The target is magnesium-dependent phosphatase 1 from Blattodea, the order of cockroaches and termites, and the sequence shown may be one domain of the protein. The binder is a helical minibinder of 73 residues.

Target sequence: MENEECLANELKKPSLIVFDLDLTLWSFRVDKSAKSPFNLSRKGNITDTKGKVFKTFPEVPEVLKELTEDNYKLAVASRIEDIPGAYQLLHLFELTHYFSYKEIYPGSKTVHFEQLCRKSGVDFNNMLFFDDDKRNIRDISKLGVTVIQVPDSGITSSLVKSGLVTFASKYKL

Starting binder: QELTEEEQREKENEEMKEQLRKYYEAFKELIEQGFITPEEGVEKLKDVSAEAVKDNEELYEFMMKLVRELRKQ

The site spans a helical patch on the target (Ile83, Pro84, Tyr87, Gln88, His91), a strand and loop (Lys102, Glu103, Tyr105, Pro106), and a second helical patch (Val111, Gln115, Arg118, Lys119). None of these binders has been made or tested, so every structure and binding effect here is computed. Each mutant is built on and compared with the reference, the best design so far, which at first is the starting binder.

## Phe35Met + Ile36Leu

What happens when two neighboring residues in the binder's loop become other hydrophobic residues?

Prediction: Phe35Met + Ile36Leu gives a large loss of computed binding. In the reference, Phe35 rests against the target's Tyr87, Gln88 and His91, while Ile36 only grazes Tyr87. The mutant cannot be placed on the target with confidence. A flexible methionine may be a poor substitute for a flat ring against this partly aromatic patch, although Ile36Leu could share the blame.

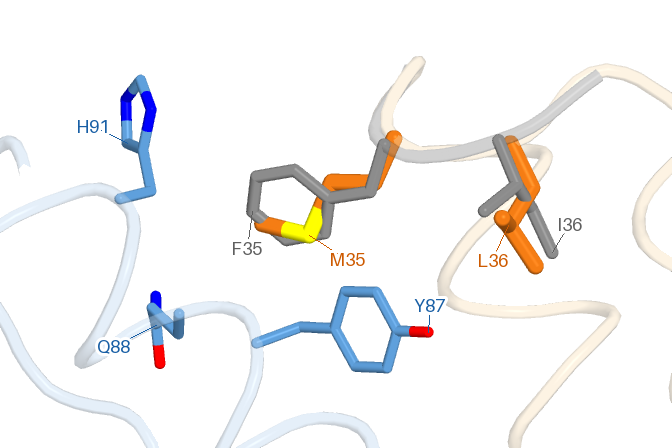
Phe35Met + Ile36Leu laid onto the reference pose near Tyr87, Gln88 and His91, with old side chains in gray, new ones in orange and target residues in blue. In every panel, a dashed line is a polar contact in that particular model; the text goes by what most predictions agree on, which may be fewer bonds.

## Leu30Gly + Glu43Asp

How does the binder fare with glycine in helix 1 and a shorter acid in helix 2?

Prediction: With Leu30Gly + Glu43Asp, predicted affinity falls steeply. Leu30 lies against the target's Pro84 and Tyr87, whereas Glu43 hardly reaches Arg118 and Lys119. No reliable pose emerges for the mutant. Glycine removes a hydrophobic side chain and tends to weaken helices, which makes it the likelier cause, but the two mutations are not separated here.

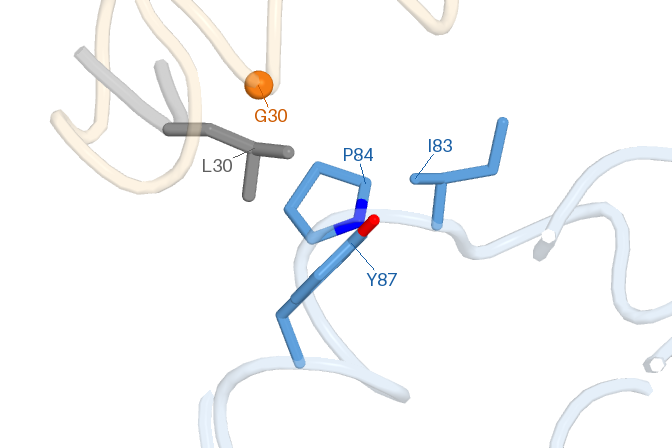
Leu30Gly beside the target's Ile83, Pro84 and Tyr87.

## Tyr23Trp

What does a larger aromatic ring do at binder position 23?

Prediction: Tyr23Trp is predicted to be very harmful. Tyr23, in helix 1, packs against the target's Ile83 and Pro106, but tryptophan only brushes them. The binder's Asp47 also ends up near the target's Glu103, bringing negative charges together. The bulkier ring may shift how this version of the binder sits.

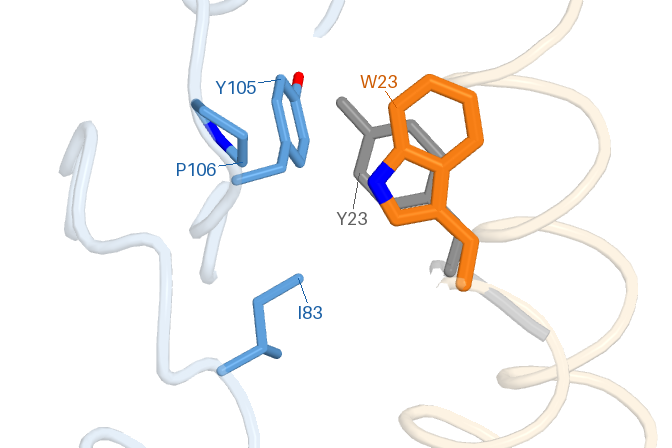
Tyr23Trp with the target's Ile83, Tyr105 and Pro106.

## Asp47Leu

What follows from exchanging an acid in helix 2 for leucine?

Prediction: Asp47Leu leaves computed binding about level, and the reference stays. Asp47 touches the target's Gln115 and forms salt bridges with Arg118 and Lys119. Leucine instead packs against Tyr105 and Gln115, and the binder's Glu43 takes over the salt bridges. The binder's Ile36 settles against Tyr87, but its Tyr23 and Ala26 lose their packing with Ile83. These changes appear to cancel.

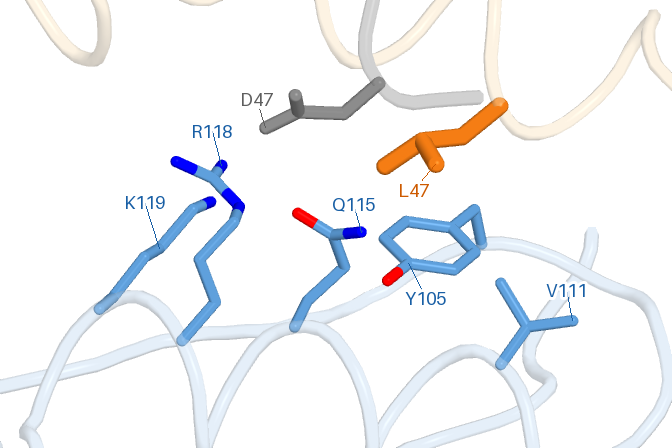
Asp47Leu among the target's Tyr105, Val111, Gln115, Arg118 and Lys119.

## Glu29Pro + Asp47Tyr

What is the effect of proline in helix 1 together with tyrosine at position 47?

Prediction: Glu29Pro + Asp47Tyr brings a large predicted loss. The reference has Glu29 against the target's Pro84 and Asp47 paired with Arg118 and Lys119, while the mutant has no dependable pose. Proline lacks the backbone NH that a helix needs, and tyrosine may be too bulky for its spot. Either could account for the result.

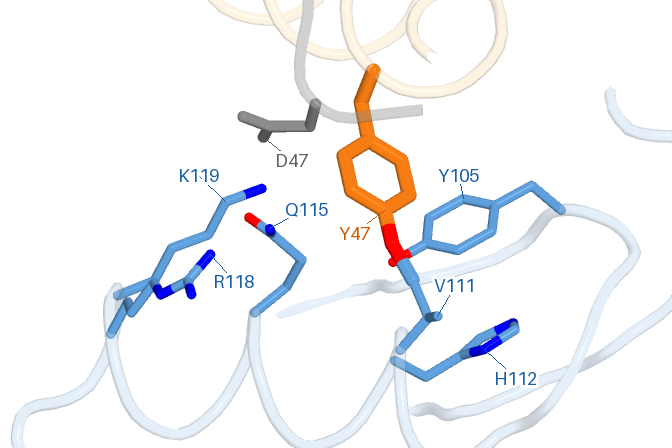
Asp47Tyr near the target's Tyr105, Val111, His112, Gln115, Arg118 and Lys119.

## Asp47Ala

How does a single methyl group serve at position 47?

Prediction: Asp47Ala gives a clear predicted gain and becomes the reference. Ala47 nestles against the target's Tyr105 and Gln115. As with leucine, the binder's Glu43 inherits the salt bridges to Arg118 and Lys119, and Ile36 meets Tyr87. The binder's Tyr23 loses Ile83, and its Lys44 gives up a hydrogen bond to Tyr87.

Unlike the leucine mutant, this one keeps Ala26 against the target's Ile83. A small, helix-favoring side chain may let helix 2 sit close with less disturbance elsewhere.

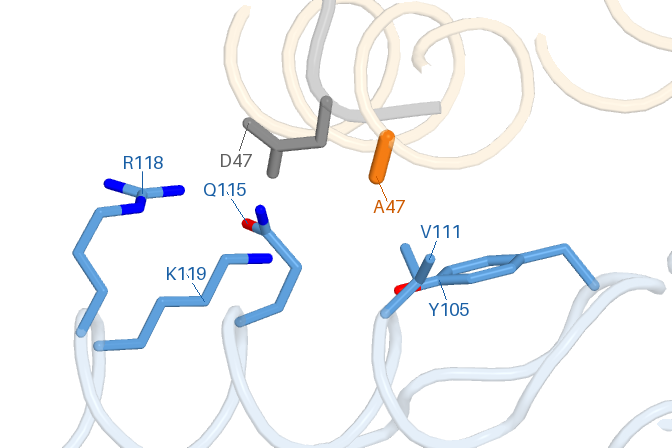
Asp47Ala with the target's Tyr105, Val111, Gln115, Arg118 and Lys119.

## Phe27Tyr + Lys44Val

What comes of adding a hydroxyl at position 27 and removing the charge at position 44?

Prediction: Computed binding goes down sharply for Phe27Tyr + Lys44Val. In helix 1, tyrosine touches the target's Ile83 just as phenylalanine does. In helix 2, Lys44 hydrogen-bonds to the backbone of the target's Lys102, forms a salt bridge with Glu103 and packs against Tyr105, though it lies near the like-charged Lys119. Valine keeps only the Tyr105 contact. The lost polar contacts and valine's poor fit to helices are plausible causes, but the new hydroxyl may also have a cost.

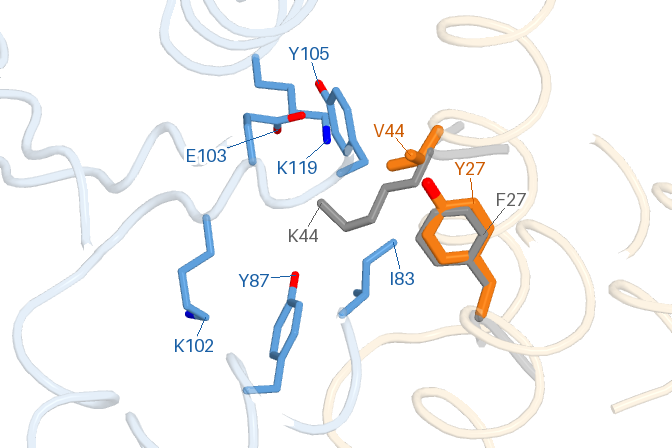
Phe27Tyr + Lys44Val with the target's Ile83, Tyr87, Lys102, Glu103, Tyr105 and Lys119.

## Tyr23Glu + Ile36Phe

How does the binder respond to an acid at position 23 and a ring at position 36?

Prediction: Tyr23Glu + Ile36Phe is predicted to be strongly harmful. In the reference, Tyr23 covers the target's Pro106 and Ile36 leans on Tyr87. The mutant's position on the target is uncertain. Glutamate is a poor partner for a nonpolar proline ring, and phenylalanine may crowd the loop, so both are suspects.

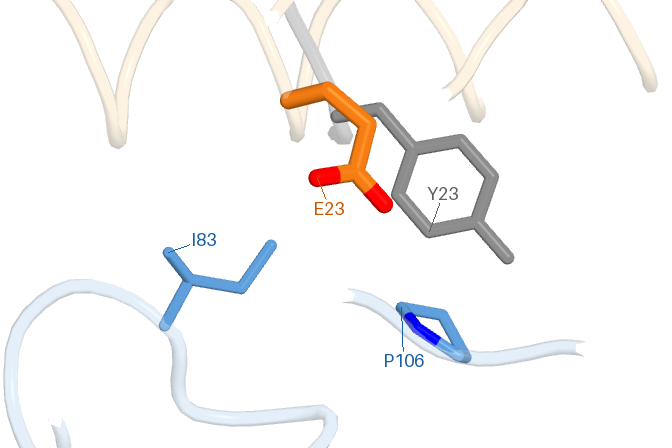
Tyr23Glu next to the target's Ile83 and Pro106.

## Ala47Gly

What happens when position 47 has no side chain at all?

Prediction: Predicted affinity falls with Ala47Gly. Alanine packs against the target's Tyr105 and Gln115, whereas glycine barely reaches Gln115. The binder's Ile36 comes away from Tyr87, and its Lys44 trades the salt bridge with Glu103 for a hydrogen bond to Tyr87. The methyl group seems to matter, probably both for packing and for steadying the helix.

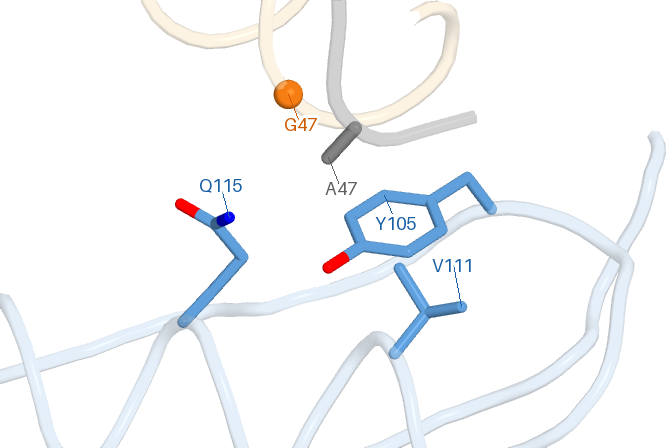
Ala47Gly facing the target's Tyr105, Val111 and Gln115.

## Gln19Leu + Glu43Phe

What results from making two polar binder residues hydrophobic?

Prediction: Gln19Leu + Glu43Phe produces a clear predicted loss. Gln19, in helix 1, just skims the target's Glu81, and leucine makes no lasting contact. Phe43 lies against Arg118 but cannot replace the salt bridges that Glu43 makes with Arg118 and Lys119. Losing the charge pairing is a reasonable explanation, though it is not isolated from Gln19Leu.

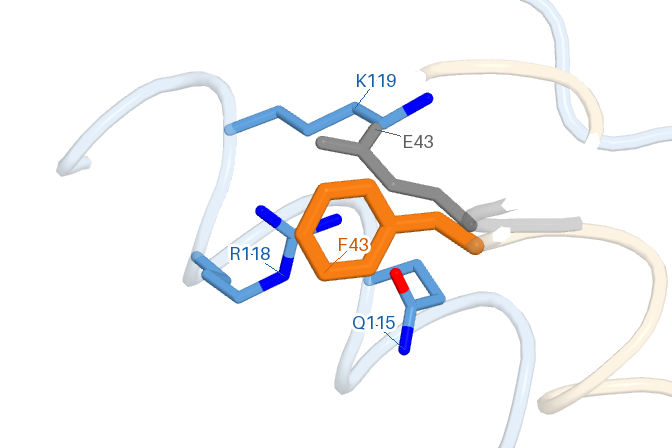
Glu43Phe near the target's Gln115, Arg118 and Lys119.

## Lys46Glu + Ser49Thr

What do a charge reversal and an added methyl group do in helix 2?

Prediction: Lys46Glu + Ser49Thr is predicted to be harmless but no real help, so it is not kept. Neither position has a persistent contact with the target before or after, which probably explains the tolerance. The binder's Glu43 adds some packing against the target's Lys119, without evident benefit.

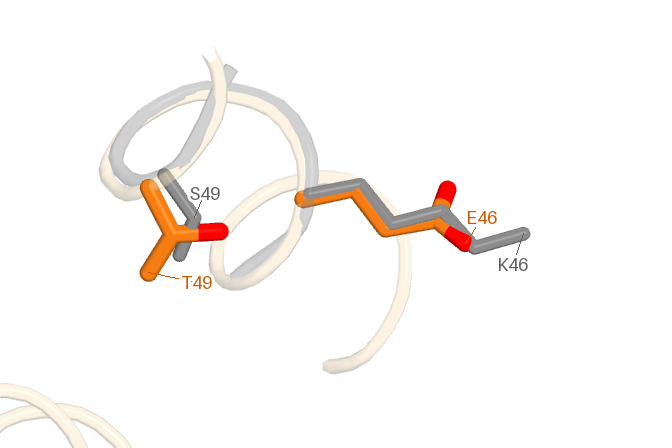
Lys46Glu + Ser49Thr, with no target residue close enough to be drawn.

## Glu43Pro + Lys44Glu

What happens when proline takes position 43 and the charge beside it is reversed?

Prediction: Computed binding hardly moves with Glu43Pro + Lys44Glu, and the reference is unchanged. Pro43 gives up the salt bridges and only skims the target's Gln115 and Arg118. Glu44 loses lysine's contacts with Lys102 and Tyr105 and sits near the like-charged Glu103, but forms a salt bridge with Lys119.

That new pairing may compensate, and proline is often tolerated near the start of a helix. The contacts do not fully explain the result, but neither original charge appears indispensable.

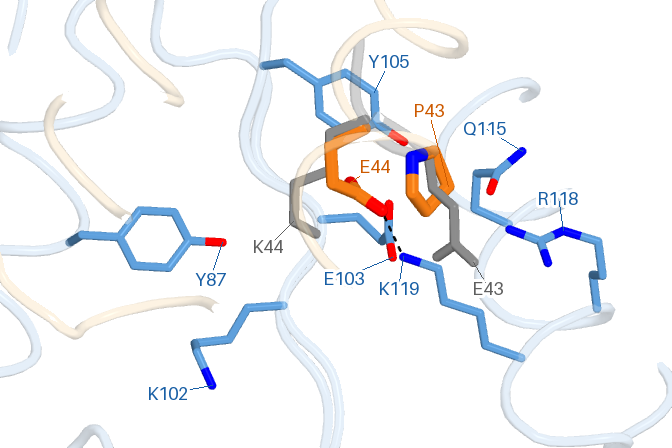
Glu43Pro + Lys44Glu with the target's Tyr87, Lys102, Glu103, Tyr105, Gln115, Arg118 and Lys119.

## Phe27Gln + Glu43Leu

How does the binder do with a polar residue at position 27 and a nonpolar one at 43?

Prediction: For Phe27Gln + Glu43Leu, predicted affinity falls a long way, and no convincing pose is found. Glutamine removes the ring that meets the target's Ile83, while leucine removes the acid paired with Arg118 and Lys119. Other mutants lacking that acid still dock, which points toward Phe27Gln without proving it responsible.

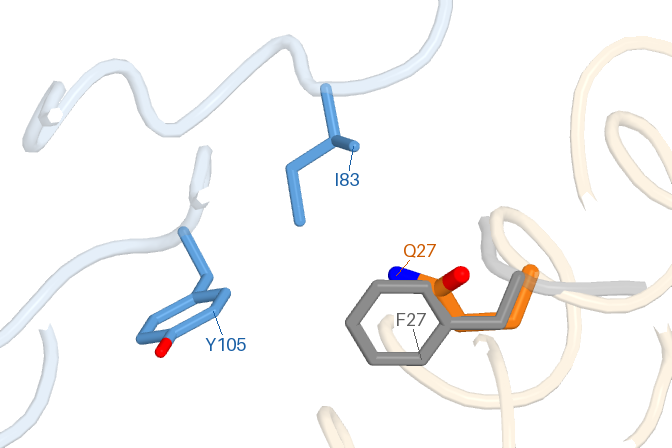
Phe27Gln laid onto the reference pose beside the target's Ile83 and Tyr105.

## Tyr23Trp + Glu43Asp

What do tryptophan at position 23 and aspartate at position 43 do together, with Ala47 in place?

Prediction: Tyr23Trp + Glu43Asp is predicted to be helpful and becomes the reference. Trp23 packs against the target's Pro106, as tyrosine does. Asp43 keeps the salt bridge to Arg118 and packs against Lys119 instead of pairing with it. The binder's Ala26 loses contact with Ile83.

These contacts do not explain the gain, and neither mutation can take sole credit. Tyr23Trp gives a large predicted loss in the starting binder, where Asp47 ends up near the target's Glu103. Alanine removes that repulsion, which may be one reason tryptophan is accepted here.

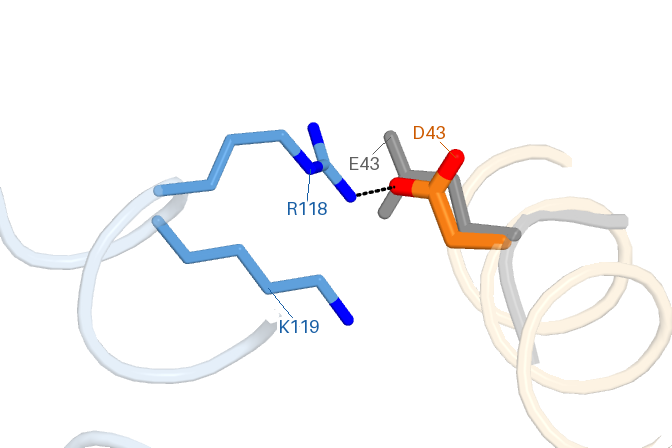
Glu43Asp with the target's Arg118 and Lys119.

## Ala26Ser + Lys72Ala

What is the effect of serine in helix 1 and alanine near the end of helix 3?

Prediction: Ala26Ser + Lys72Ala makes little difference to predicted affinity and is not carried forward. Serine is nearly as small as alanine and keeps the contact with the target's Pro84. Position 72 stays out of steady contact with the target in both designs.

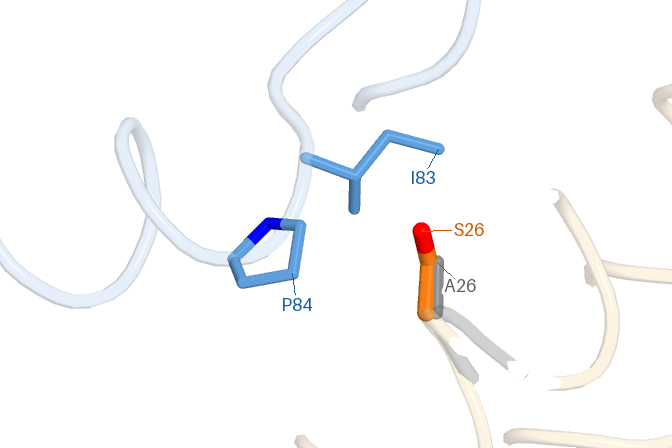
Ala26Ser beside the target's Ile83 and Pro84.

## The final design and what the target favors

The best design is Tyr23Trp + Glu43Asp + Asp47Ala. It shows a large predicted gain over the starting binder, and its interface is modelled with confidence.

Final binder: QELTEEEQREKENEEMKEQLRKWYEAFKELIEQGFITPEEGVDKLKAVSAEAVKDNEELYEFMMKLVRELRKQ

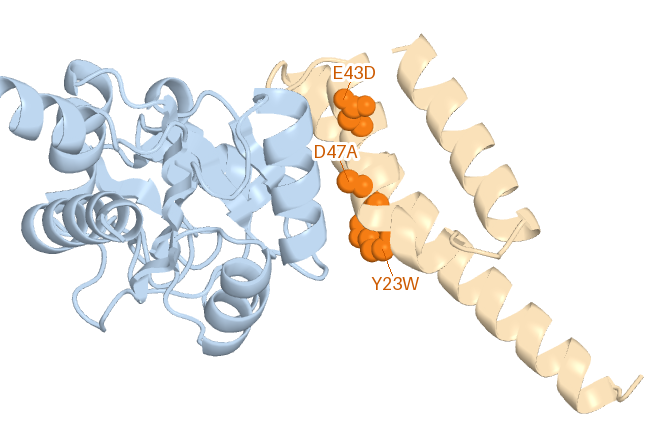
The final complex, with the target in pale blue, the binder in pale orange and side chains that differ from the start as orange spheres.

The predictions favor a largely hydrophobic face on binder helix 1 and the following loop. Phe27 meets the target's Ile83; Ala26, Glu29 and Leu30 surround Pro84; and Leu30, Phe35 and Ile36 cover Tyr87, with Phe35 also reaching His91. Position 26 accepts alanine or serine. Position 23 suits an aromatic ring against Pro106, with tryptophan favored only in the company of Asp43 and Ala47.

On helix 2, the clearest preference is for alanine at position 47, against the target's Tyr105 and Gln115, where it outdoes aspartate, leucine and glycine. Val48 adds packing against Tyr105 and Pro106. The favored charges are an acid at 43 facing Arg118 and Lys119 and a lysine at 44 facing Glu103, although Pro43 with Glu44 does about as well as Glu43 with Lys44. Binder positions 46, 49 and 72 tolerate the changes tried.

The predictions argue against glycine or proline in the contact face of helix 1, polar replacements for the rings at 23 and 27, reshaping the loop pair at 35 and 36, and hydrophobic replacements such as phenylalanine or leucine at 43 and valine at 44. These cautions come from paired mutations, so they are less certain than the preference for alanine at 47.